Engineer: The target is an NTF2 fold domain-containing protein from Pedobacter: MKKTALLSIMSITMLLLTSCQHSTEQKEWDVSQGYVPDSTTAVQIAQILFVRVYGEKVLEKKPFVATLKNGNVWVVEGTLKEQKGGVPHLEMQKSDGKIIYLIHGK

The starting nanobody is: QVQLVESGGGLVQAGGSLRLSCAASGSTLTFINMGWYRQAPGKERELVAAIISAGSTYYADSVKGRFTISRDNAKNTVYLQMNSLKPEDTAVYYCNFEGYDGGVVIGEAEDYWGKGTPVTVSS

This is the structural model for those sequences.
Amino acid sequence: MKKTALLSIMSITMLLLTSCQHSTEQKEWDVSQGYVPDSTTAVQIAQILFVRVYGEKVLEKKPFVATLKNGNVWVVEGTLKEQKGGVPHLEMQKSDGKIIYLIHGK
Amino acid sequence: QVQLVESGGGLVQAGGSLRLSCAASGSTLTFINMGWYRQAPGKERELVAAIISAGSTYYADSVKGRFTISRDNAKNTVYLQMNSLKPEDTAVYYCNFEGYDGGVVIGEAEDYWGKGTPVTVSS
């Protein structure tokens, strides 16, 4: 009877340690959809870069709209609101977030 | 260098329709914005309509509901369908493209202008 109880305690301890080790590995980033997986993420990155390069005045060209070109390049553009004036334009790889172009119209 | 060629202008009766076209030739540029301006005799040039590469559009209030802008990116061509034309639409119509060189990562687009195509709307 005492030997059986000792084996049961060791088994429980092993299970608990395994569970703790497994749970610490749950924070793996899922990159199956690329580093820029959706239009919301693309717009958020683009807005940071537009403000960084052109200043906060570029926010007057919101909303920024992302479209996916050829399944692999996010194109993010501002909105035409004025009689004349360009919009910011960004192209970014979906897979790794590499910036291809960051251009503003006049 | 880039040349913009307008076509489709001419004389039309009030209430009629015209379709303007403008194509870029000799260019490796990517065009962000394509648009149409007009200038009537004795008046300043005014923006009529514009379209960006994602398809967002702008129309002057005087043409909303009557004019439709569209573009064909594969042909580097912009179109202006003008319906329900009025004598006050009489002007020279100019296309305007804003484009950038593929070698420029961060910067400002360049403006290119057509030579204009006259439109006359008679009553």

Where is the site?

Analyst: Mostly on the target's strands, including Glu77, His89, Glu91 and Ile100 to His104, with loop residues such as Leu80 and Val87. All structures and binding effects here are computed, not measured. Numbering is sequential, without an antibody scheme.

Engineer: What's the likely effect of I52L in CDR2, given a starting pose too uncertain to assign contacts?

Analyst: Likely a large gain in binding, making this our reference, the design to build on. Leucine nestles against target Glu77, Leu80 and Val87, where its shape may fit better.

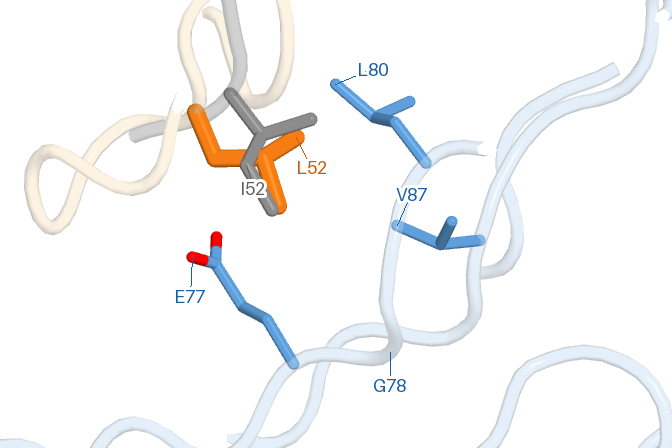
I52L beside target Glu77, Leu80 and Val87, with the old side chain gray, the new orange and target residues blue. In every panel, a dashed line is a polar contact in that particular model; a bond that most other predictions lack is treated as absent in the text.

Engineer: CDR3's Tyr100 hydrogen-bonds to target Glu91 and rests on Tyr101 and Ile103. Would Y100Q beat the reference?

Analyst: Probably not; it would fall short. Glutamine keeps only Ile103, and binder Gly102 loses its bond to target Tyr101. A new bond from binder Glu98 to target Lys106 apparently doesn't compensate.

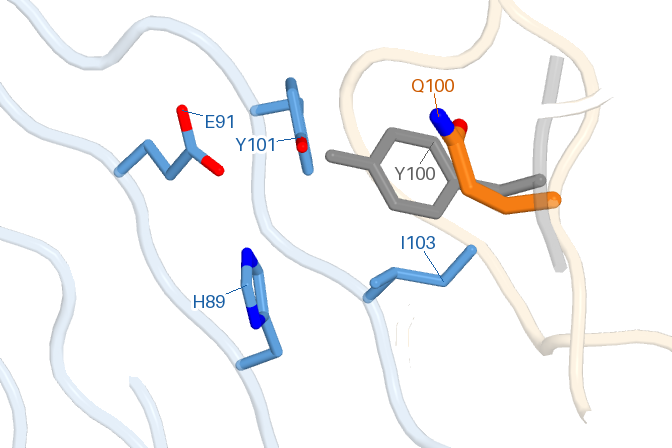
Y100Q with target Glu91, Tyr101 and Ile103.

Engineer: Binder Asn33 grazes target Leu80, Leu52 occupies its patch, Val105 pairs backbones with target Leu102, and Ile106 makes light contact nearby. Where does combining N33V, L52R, V105K and I106L land?

Analyst: Far below the reference, with no reliable pose predicted. Two new charges may disrupt packing, but no mutation is isolated.

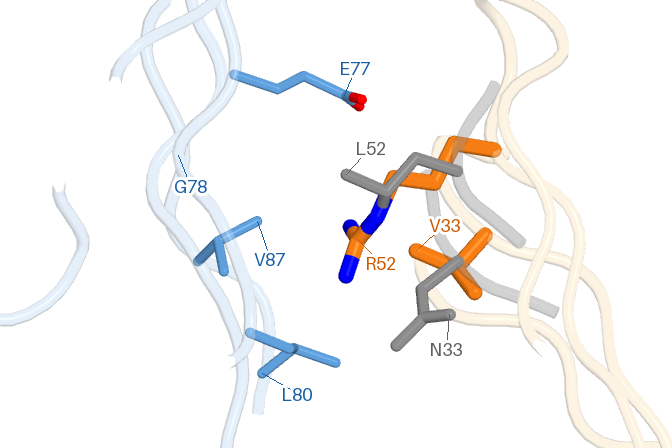
L52R and N33V with target Glu77, Leu80 and Val87.

Engineer: In CDR3, Gly102's backbone bonds to target Tyr101. What should G102R do?

Analyst: Likely no real change, so the reference stays. Arginine keeps that bond and adds another, plus packing, with the same tyrosine. The contacts don't explain why nothing is gained.

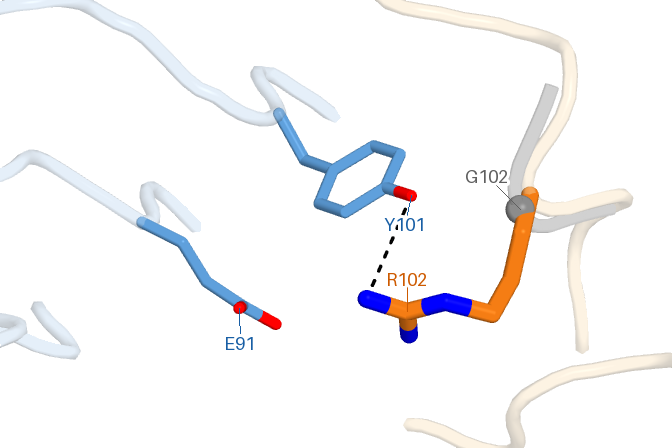
G102R with target Glu91 and Tyr101.

Engineer: Would G102P, replacing that same backbone-bonded glycine, beat the reference?

Analyst: Most likely, yes, and it carries forward. The backbone bond survives, though binder Tyr100 loses its bond to target Glu91. Proline may stiffen the loop in a useful shape.

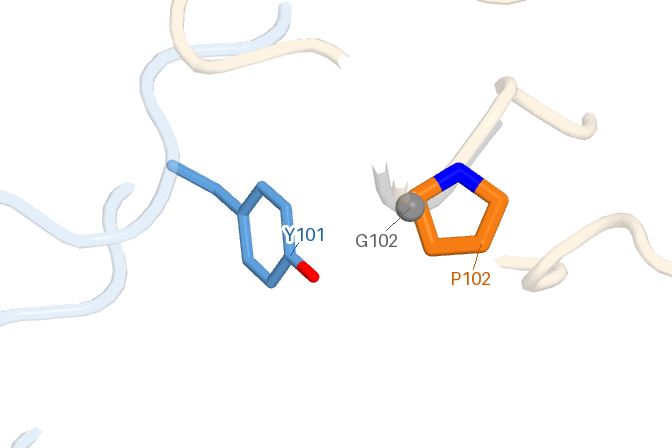
G102P with target Tyr101.

Engineer: CDR2's Ser53 hydrogen-bonds to target Glu77. Where does S53K land?

Analyst: Above the reference in predicted binding, so it takes over. Lysine lies against target His89 and forms a salt bridge with Glu91, while the backbones of binder Lys53 and Ala54 bond to Glu77. A long, positive side chain plausibly suits this acidic patch. Binder Ile106 also settles onto target Leu102.

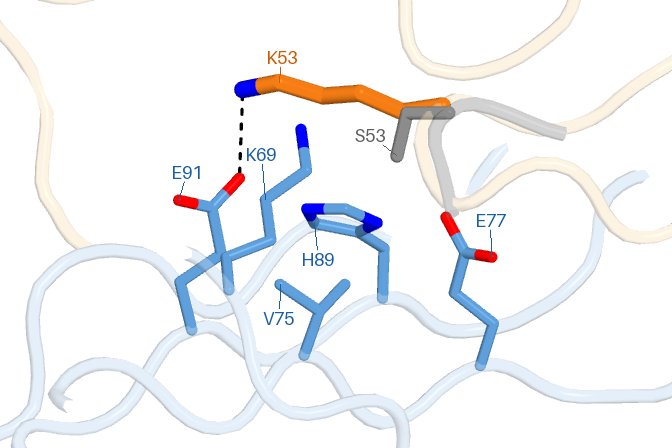
S53K with target Glu77, His89 and Glu91.

Engineer: CDR3's Val105 touches target Ile99 and pairs backbones with Leu102. What's the likely effect of V105D?

Analyst: Likely a large loss, leaving no dependable pose. Aspartate favors strands less and puts charge beside a hydrophobic residue; either could undo the pairing.

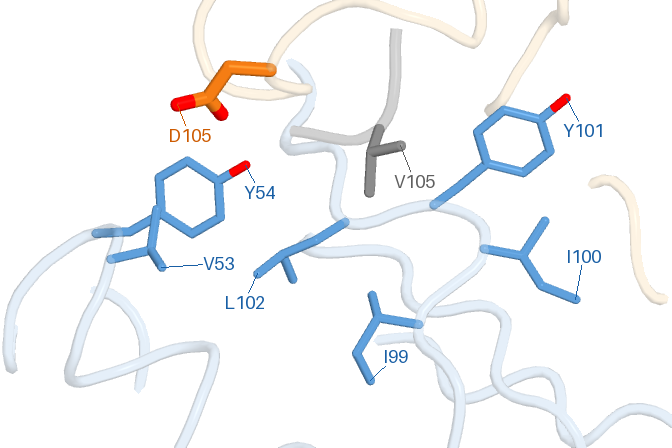
V105D laid onto the earlier design's pose, with target Ile99 and Leu102.

Engineer: Next door, binder Ile106 leans on target Leu102. Would I106V beat the reference?

Analyst: Probably not; they'd be even, so isoleucine stays. Valine only brushes target Val53, Leu102 and Ile103, and binder Lys53 loses its backbone bond to target Glu77. The position seems to tolerate trimming.

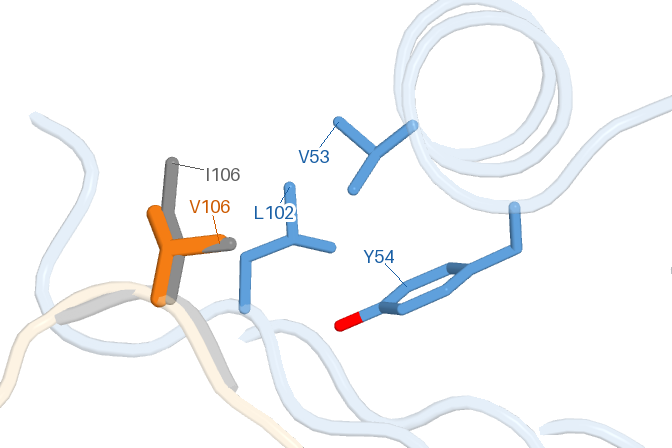
I106V with target Val53, Tyr54 and Leu102.

Engineer: CDR2's Tyr58 covers target Leu80, Lys81 and Glu82. Where does Y58I land?

Analyst: Below the reference, by prediction. Isoleucine touches the same three. Binder Leu47 gains contact with target Glu82, while binder Ala54 loses target Val75. Those shifts don't clearly explain the drop.

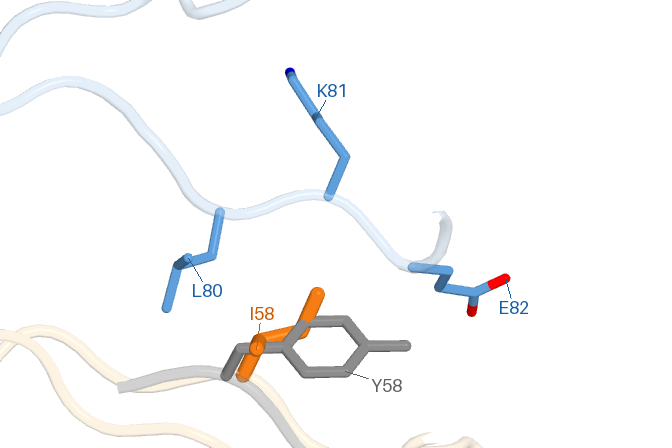
Y58I with target Leu80, Lys81 and Glu82.

Engineer: Binder Tyr100 now rests on target Tyr101 and Ile103. What should Y100L do?

Analyst: Likely a large loss in binding. Leucine retains both neighbors, but backbone bonds vanish from binder Lys53 and Ala54 to target Glu77, and from binder Pro102 to target Tyr101. In this design, the swap may shift how the nanobody sits.

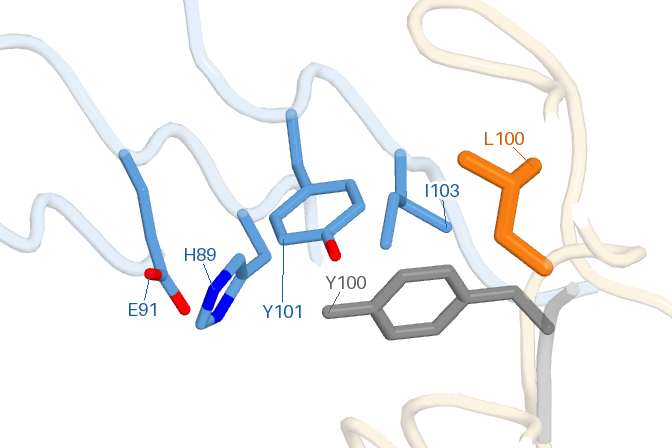
Y100L with target His89, Tyr101 and Ile103.

Engineer: Back to binder Val105, against target Ile99 and paired with Leu102. Would V105S beat the reference?

Analyst: Probably not; it would fall short. Serine keeps the pairing but loses Ile99. Binder Ile106 also slips off target Leu102, and binder Lys53 loses its backbone bond. A hydrophobic, strand-favoring residue seems preferable.

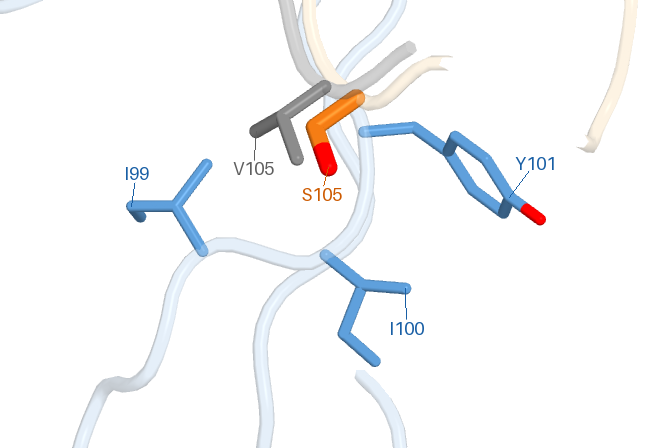
V105S with target Ile99, Ile100 and Tyr101.

Engineer: Take T30V, N33L, Y58I and I106V together. Binder Thr30 has no steady contact, Asn33 grazes target Leu80, Tyr58 covers that same loop, and Ile106 touches target Leu102. Where does this design land?

Analyst: Above the reference in predicted binding, so all four carry forward. Binder Leu33 packs against target Leu80, positions 58 and 106 keep their partners, and Val30 stays free. Binder Glu98 and Asp111 engage target Lys106, though binder Asp61 nears the like-charged target Glu82. Extra hydrophobic packing might help, but no single mutation can be credited.

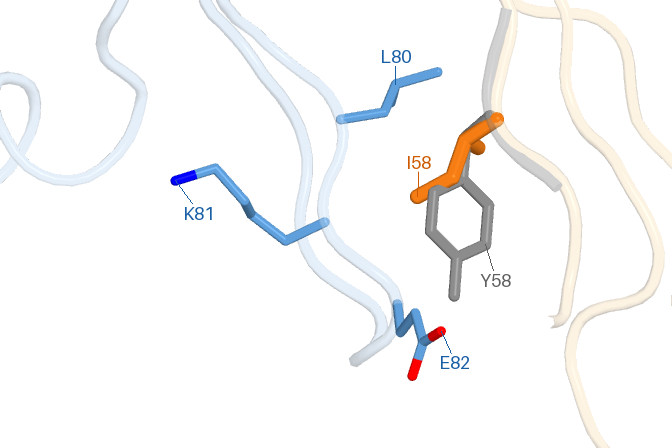
Y58I within the combination, with target Leu80, Lys81 and Glu82.

Engineer: Binder Ile32 touches target His89, Leu52 holds its patch, Lys53 bridges to target Glu91, and Asp101 has no steady partner. What's the likely effect of I32S, L52R, K53S and D101S together?

Analyst: Likely a large loss, with no trustworthy pose. Removing hydrophobic packing and the salt bridge could explain it, though the mutations can't be separated.

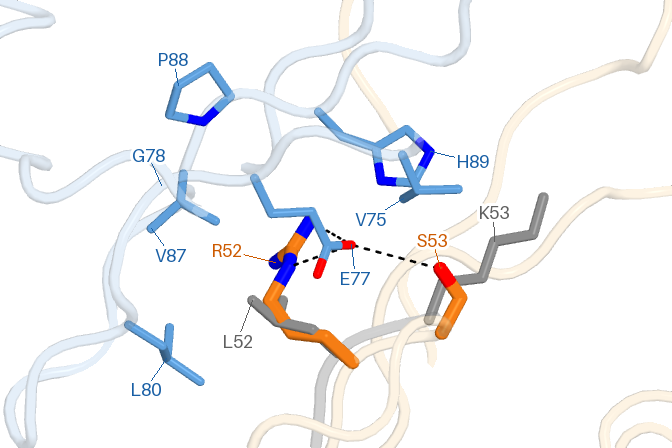
L52R and K53S with target Glu77, Leu80, Val87 and His89.

Engineer: CDR1's Phe31 makes no lasting target contact. Would F31Y beat the reference?

Analyst: Probably not; they'd be even, and phenylalanine stays. Tyrosine finds no partner either, presumably why the hydroxyl matters little.

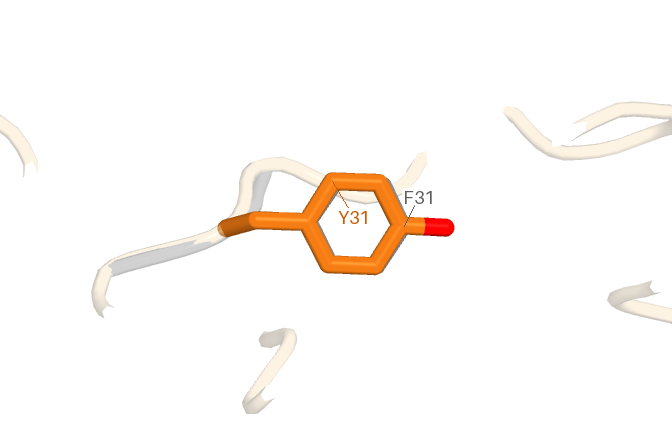
F31Y, with no target residue close enough to draw.

Engineer: Binder Leu52 sits against target Glu77, Leu80 and Val87. Where does L52W land?

Analyst: Far below the reference, with no convincing pose predicted. Tryptophan is probably too bulky for that spot.

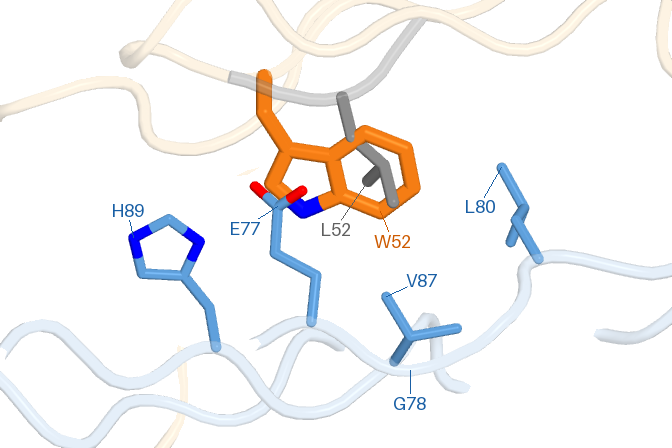
L52W with target Glu77, Leu80 and Val87.

Engineer: Binder Tyr100 still touches target Tyr101 and Ile103. What should Y100L do in the current reference?

Analyst: Likely no real change, so tyrosine stays. Leucine keeps only Ile103, and binder Pro102 loses its backbone bond, but binder Val30 and Ile32 reach target Tyr101 and Ile103, respectively. Val30, absent when this mutation fares badly, may compensate.

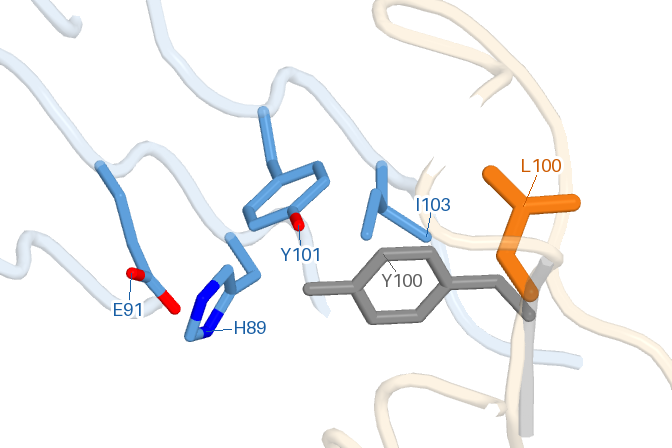
Y100L with target Glu91, Tyr101 and Ile103.

Engineer: Which design is best overall?

Analyst: The one carrying T30V, N33L, I52L, S53K, Y58I, G102P and I106V. It has a confidently modelled interface and is predicted to bind far better than the start: QVQLVESGGGLVQAGGSLRLSCAASGSTLVFILMGWYRQAPGKERELVAAILKAGSTIYADSVKGRFTISRDNAKNTVYLQMNSLKPEDTAVYYCNFEGYDPGVVVGEAEDYWGKGTPVTVSS

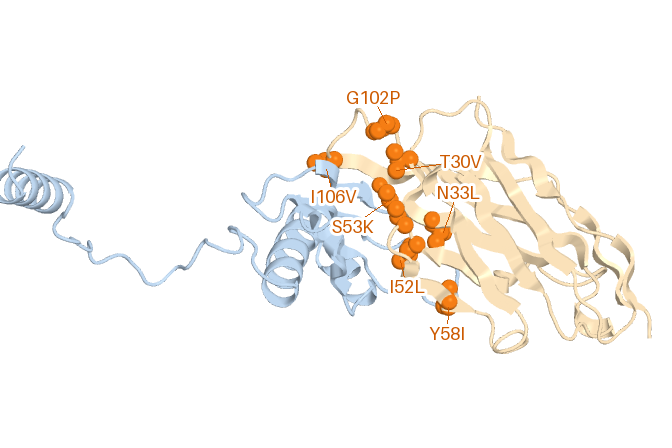
The final complex, target pale blue and binder pale orange, with side chains that differ from the start as orange spheres.

Engineer: What does this target want from a binder?

Analyst: In CDR2, the predictions favor leucine at 52 against target Leu80 and Val87, and lysine at 53 reaching target Glu91. Hydrophobic binder residues at 32, 33 and 58 add packing around them. In CDR3, they favor proline at 102 and compact hydrophobic residues at 105 and 106, with binder Val105, Gly107 and Ala109 pairing backbones along the target strand at Leu102 and His104.

They argue against tryptophan at 52, aspartate or serine at 105, and glutamine at 100. Arginine at 52 is suspect, though seen only in combinations. Leucine at 100 and isoleucine at 58 need judging alongside the mutations that accompany them.